# Tuning a minibinder against T cell receptor alpha variable 39

The target is T cell receptor alpha variable 39 from Boreoeutheria, possibly just one domain: MKKLLAMILWLQLDRLSGELKVEQNPLFLSMQEGKNYTIYCNYSTTSDRLYWYRQDPGKSLESLFVLLSNGAVKQEGRLMASLDTKARLSTLHITAAVHDLSATYFCAVD

The starting binder has 94 residues: HHMEELLREMEEIIAALNRIEAALTAKLDRDVDRYLRQLDDLERNAGGNRRALRHIRKVRRRLRRQRGRGHRRIARTLGTMRFDVMVVFALEAQ

The site covers the target's leucine-rich helical segment (K2 to L20), the loop after it (K21 to P26), and a strand face bearing Y51, Y53 and F106. The binder meets it with two helices. All structures here are models, and the effects on binding are computed estimates that no experiment has checked.

Each design makes two swaps in the parent, the best binder so far. Residues are the binder's unless marked as the target's.

## The strand face and its surroundings

The first design combines A52L and R73H. A52 rests against target Y53, and R73 hydrogen-bonds to the backbone of target E19. Predicted affinity is far lower. The model finds no reliable binding arrangement, so neither swap can be singled out.

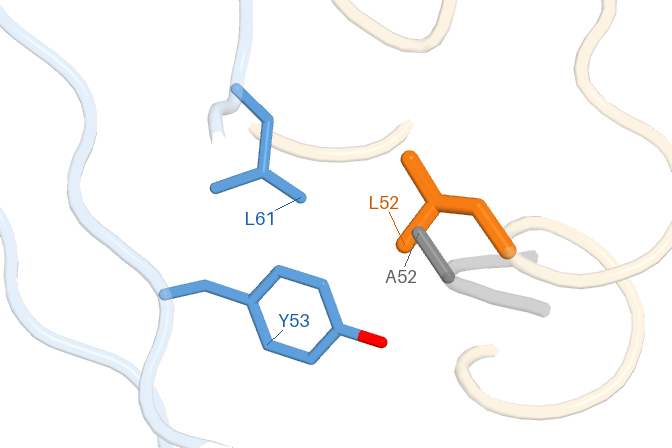
A52L laid onto the parent's pose near target Y53 and L61, with the old side chain gray, the new one orange and target residues blue. The close-ups each come from a single predicted structure, whose polar contacts are dashed; the text follows the consensus of the predictions, so the two can differ.

Next come A52Y and V59A, at positions touching target Y53 and F106 respectively. The pair is predicted to be tolerated, and the parent stays. Y52 contacts target Y53 and L61, while A59 still reaches target F106. Position 52 apparently has room for a ring, so bulk alone hardly explains the previous result.

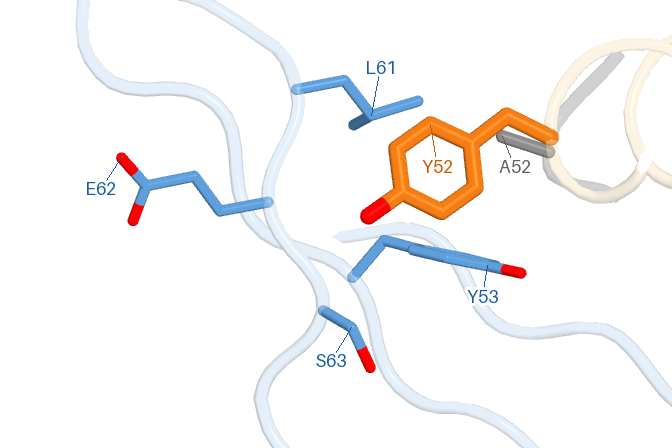
A52Y beside target Y53 and L61.

L39M and L42K alter neighbours on helix 1. Both leucines touch target P26 and F106, and L42 also meets target Q55 and L61. The modelled interface deteriorates sharply, leaving no dependable pose. Burying lysine's charge in this largely nonpolar patch is the likelier problem, though methionine may contribute.

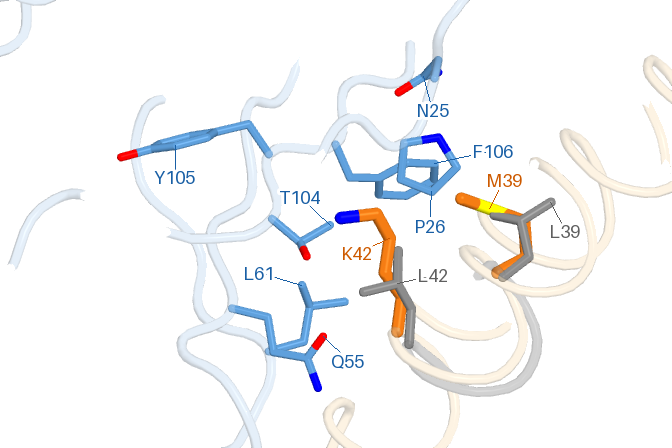
L42K and L39M laid onto the parent's pose near target P26, L61 and F106.

D31M changes a residue that grazes target V22. Its partner, H55L, replaces a histidine nestled among target Y51, Y53, F106 and A108 and hydrogen-bonded to target Y53 and D110. This is expected to be a much weaker binder, with no settled placement. Leucine cannot make histidine's hydrogen bonds, a plausible cause.

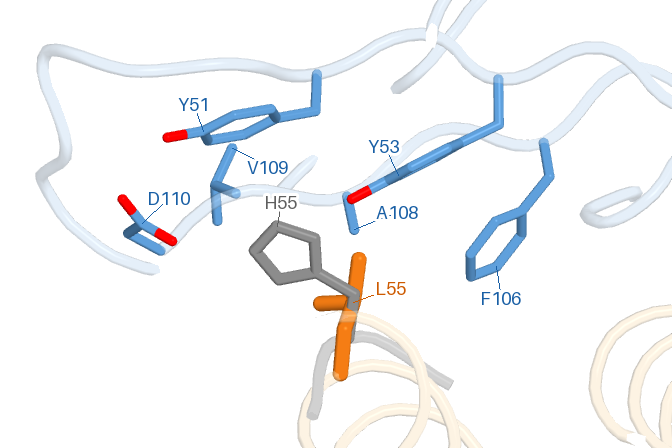
H55L laid onto the parent's pose among target Y51, Y53, F106 and D110.

A52R revisits the alanine against target Y53, together with Q66L, where glutamine brushes target V22. The result is a large predicted loss. Without a trustworthy pose, the cause stays open between the added charge at 52 and the lost polar group at 66.

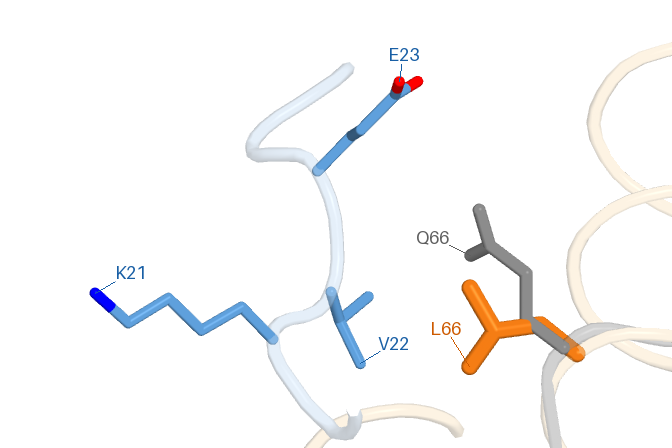
Q66L laid onto the parent's pose beside target K21, V22 and E23.

In L28Y with R51D, the leucine lies just within reach of target L20 and V22, and the arginine leans on and hydrogen-bonds to target Y51. Predicted affinity is about level, so the parent is kept. Y28 settles against target L20 and V22, D51 only skims target Y53, and R73 gains a salt bridge to target E19. Either R51 is dispensable or these gains offset its loss.

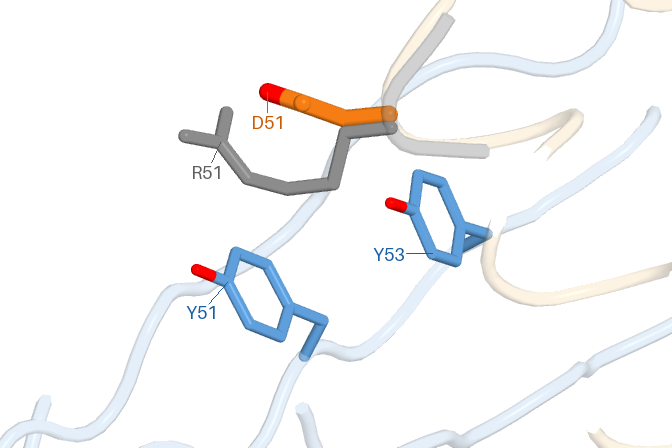
R51D near target Y51 and Y53.

L42N changes the leucine amid target P26, Q55, L61 and F106, while I74L changes a contact with target L16 and L20. The pair is predicted to be very damaging. L74 keeps its partners, but N42 makes only faint contact, and H55 and V59 both lose target F106. As with lysine, this suggests that position 42 needs a hydrophobic side chain.

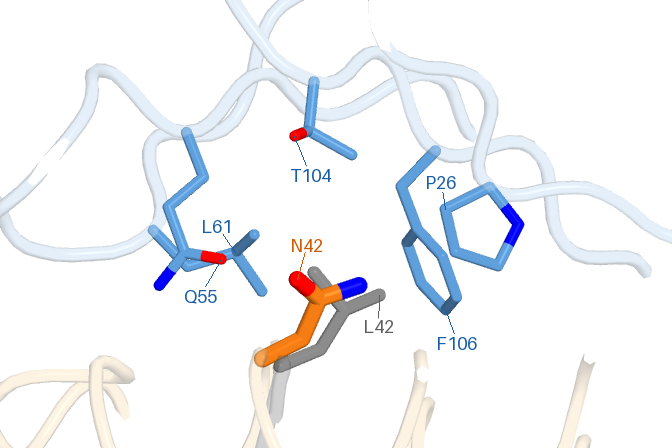
L42N among target P26, Q55, L61 and F106.

L6Y alters a marginal contact with target K2, and H55P replaces the histidine bonded to target Y53 and D110. Predicted affinity drops steeply, and no convincing complex forms. Proline removes the ring's interactions and tends to break helices, making it the main suspect.

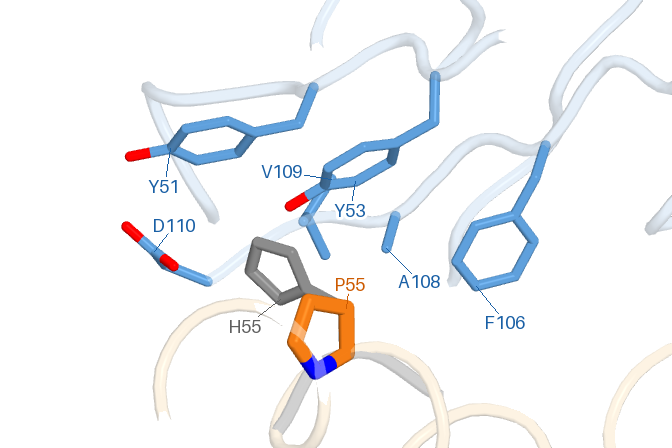
H55P laid onto the parent's pose near target Y53, F106 and D110.

The next design carries N45L and I56W. N45 lies against target Q55 and shares a backbone hydrogen bond with target L61, while I56 touches target F106. A much weaker binder is expected, and its position is unresolved. Tryptophan may crowd target F106, or leucine may disturb the local backbone shape.

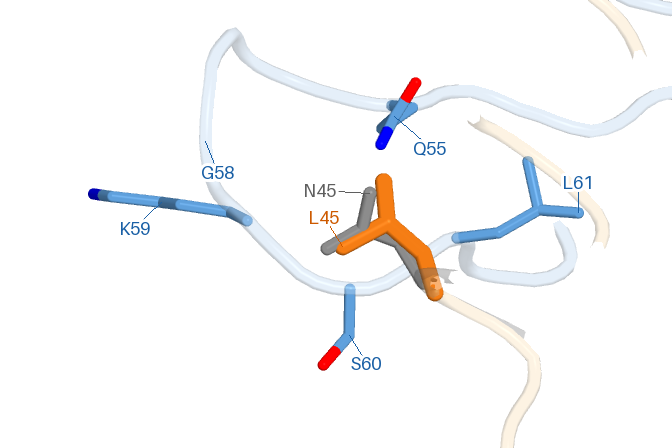
N45L laid onto the parent's pose near target Q55 and L61.

## Where the strand face meets the loop

V59Q changes a valine touching target F106, and T80L a threonine that brushes target Q12. The modelled interface improves, and this becomes the parent. Q59 keeps target F106 and hydrogen-bonds to the backbone of target N25, whereas L80 has no lasting target contact. D31 and V32 also close on target V22, although K58 loses a bond to target D110. Glutamine's reach and polar tip probably help, but the swaps are not tested separately.

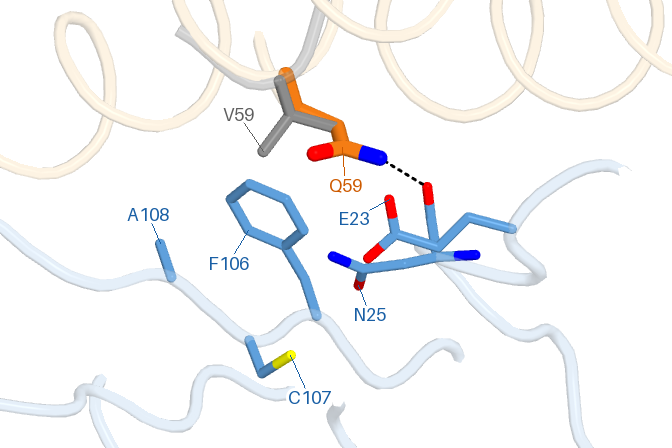
V59Q between target N25 and F106.

E9F removes a salt bridge to target K2, and H55N replaces the histidine between the target's aromatic rings and D110. The predicted loss is large. F9 still touches target K2, but N55 retains only target A108, and K58 and Q59 lose bonds to the target backbone. Polarity alone seems no substitute for histidine's ring, though the missing salt bridge may also count.

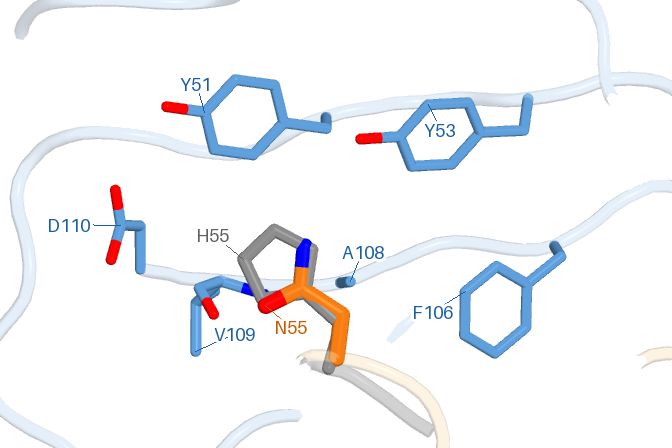
H55N near target Y53, A108 and D110.

I13L is paired with Y35N. The isoleucine grazes target L9, and the tyrosine lies across target V22 and Q24. This is predicted to be advantageous, and both swaps carry forward. L13 stays peripheral, while N35 hydrogen-bonds to the backbone of target E23 and N25. Q66 gains a bond to the backbone of target K21, and R62 loses its salt bridge to target E23. A small amide likely suits the loop's exposed backbone better than a bulky ring.

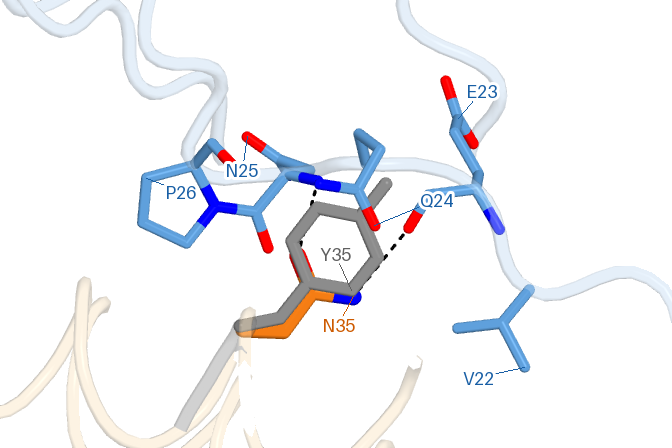
Y35N along the target loop from V22 to P26.

## The helical segment and adjoining loop

L24Y replaces a leucine against target L16 and L20, and R73H an arginine now salt-bridged to target E19. The model predicts little change, and the parent stands. Y24 adds hydrogen bonds to target S17 and the backbone of target L13, and H73 hydrogen-bonds to target E19, but I74 loses target L16. Since R73H is tolerated here, A52L looks the likelier culprit in the first design, albeit in a different parent.

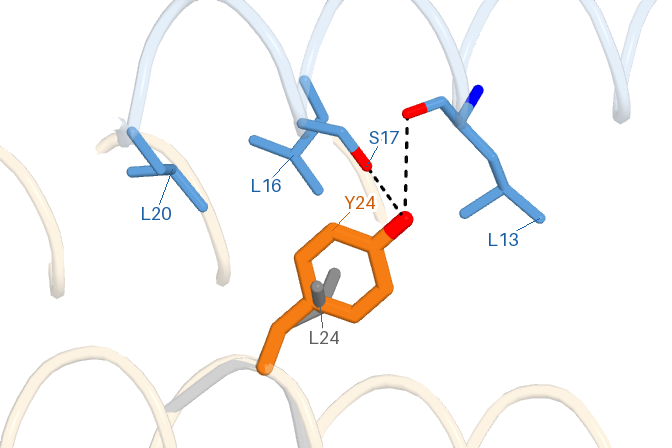
L24Y beside target L13, L16, S17 and L20.

L63D and V85D put acids in place of a leucine skimming target V22 and a valine against target L5 and L9. They are predicted to be tolerated, without displacing the parent. Both aspartates make only slight contact, and Q59 loses its bond to target N25. The contacts don't explain why this costs so little.

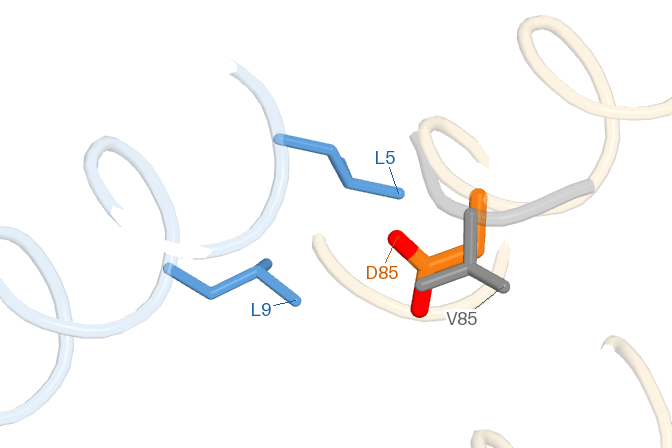
V85D beside target L5 and L9.

L78M and D84Q change fringe residues, the first near target L13 and L16, the second near target L5 and Q12. A stronger binder is expected, and it takes over as the parent. M78 remains marginal, but Q84 hydrogen-bonds to target Q12. Elsewhere, R51 forms a salt bridge with target D110 and Q66 meets target V22. The longer, neutral glutamine plausibly fits better beside the target's leucines, though credit belongs to the pair.

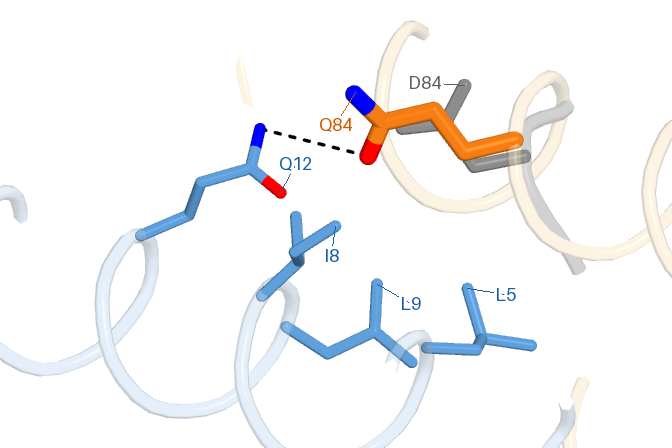
D84Q near target L5, I8, L9 and Q12.

R34K and G70A affect light contacts with target Q24 and L20 respectively. Predicted affinity is lower. K34 loses touch with the target and A70 remains marginal. Q66 trades target K21 and V22 for a bond to target E23, which R62 also engages. The added methyl may nudge helix 2 along the loop, but that is uncertain.

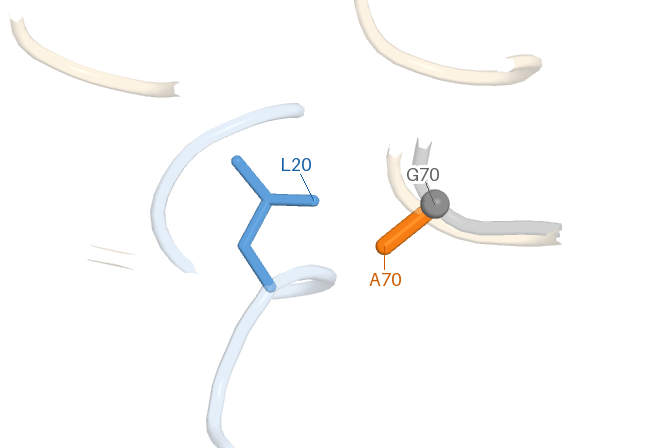
G70A beside target L20.

E9Y gives up the salt bridge to target K2, and D31W replaces an aspartate resting on target V22. The modelled interface deteriorates badly. Y9 still touches target K2, W31 lies against target Q24, and N35 loses its bond to target E23. L24 and Q38 lose contacts too. Tryptophan may push helix 1 off the loop, though the lost charge pair could also matter.

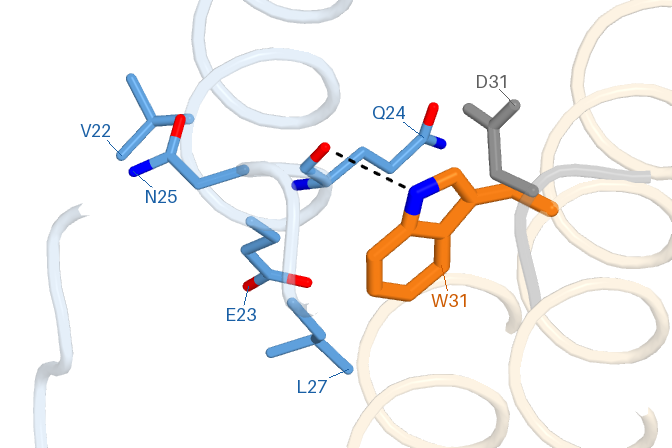
D31W beside target V22, E23 and Q24.

L24M revisits the leucine on target L16 and L20, with R34V at the edge of target Q24. Predicted affinity is essentially unchanged, so neither is kept. M24 extends to target L13 and S17, while V34 stays peripheral. Position 24 seems to accept various large side chains. Position 34 apparently does without arginine, which points tentatively to G70A in the earlier loss.

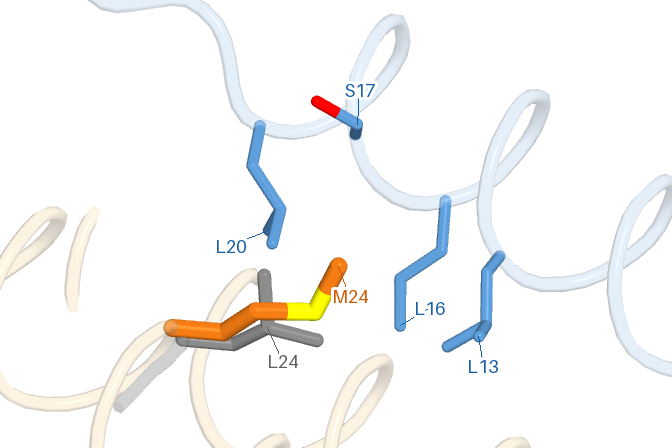
L24M against target L13, L16, S17 and L20.

G68A changes a glycine with no stable target contact, and E92Q a glutamate lying against target K2. The predicted effect is neutral, and the parent is retained. A68 stays clear of the target and Q92 keeps the same contact, suggesting that its charge matters little. R51 loses its salt bridge to target D110 at no evident cost.

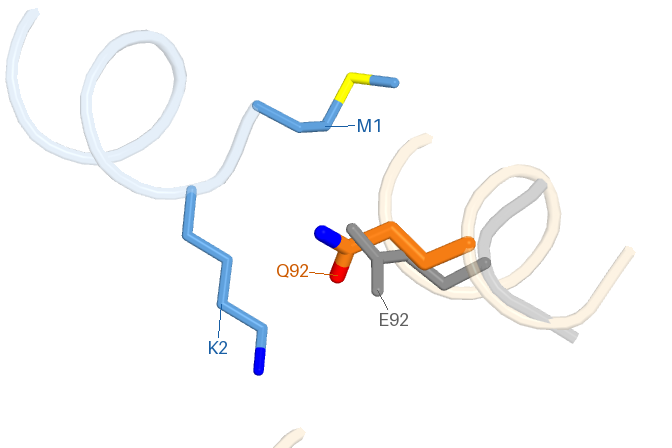
E92Q beside target M1 and K2.

## The whole interface

The best design carries I13L, Y35N, V59Q, L78M, T80L and D84Q. Its interface is modelled with confidence, and its predicted affinity is far higher than the start's.

Its sequence is: HHMEELLREMEELIAALNRIEAALTAKLDRDVDRNLRQLDDLERNAGGNRRALRHIRKQRRRLRRQRGRGHRRIARTMGLMRFQVMVVFALEAQ

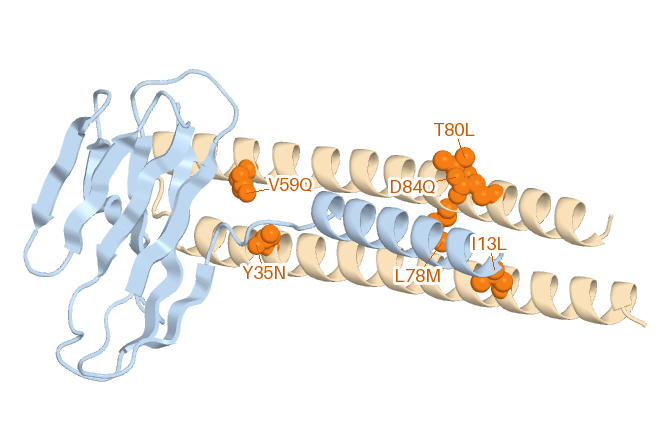
The final complex, with the target pale blue, the binder pale orange and side chains that differ from the start as orange spheres.

On the strand face, the predictions favor hydrophobic residues at 39, 42 and 56 around target F106, and histidine at 55 to combine ring contacts with hydrogen bonds to target Y53 and D110. Along the loop they favor amides that reach the target backbone: N35, Q59 and Q66. On the helical segment, the favored design sets nonpolar L24, I74 and M81 against the target's leucines, Q84 against target Q12, and E9 against target K2. Positions 24, 51, 73, 85 and 92 look more forgiving.

Because every swap comes with a partner, the cautions are inferences. The predictions argue most consistently against replacing H55 or making position 42 polar or charged. More tentatively, they disfavor aromatics at 9, bulky hydrophobic residues at 31, leucine or arginine at 52, and adding a side chain at G70.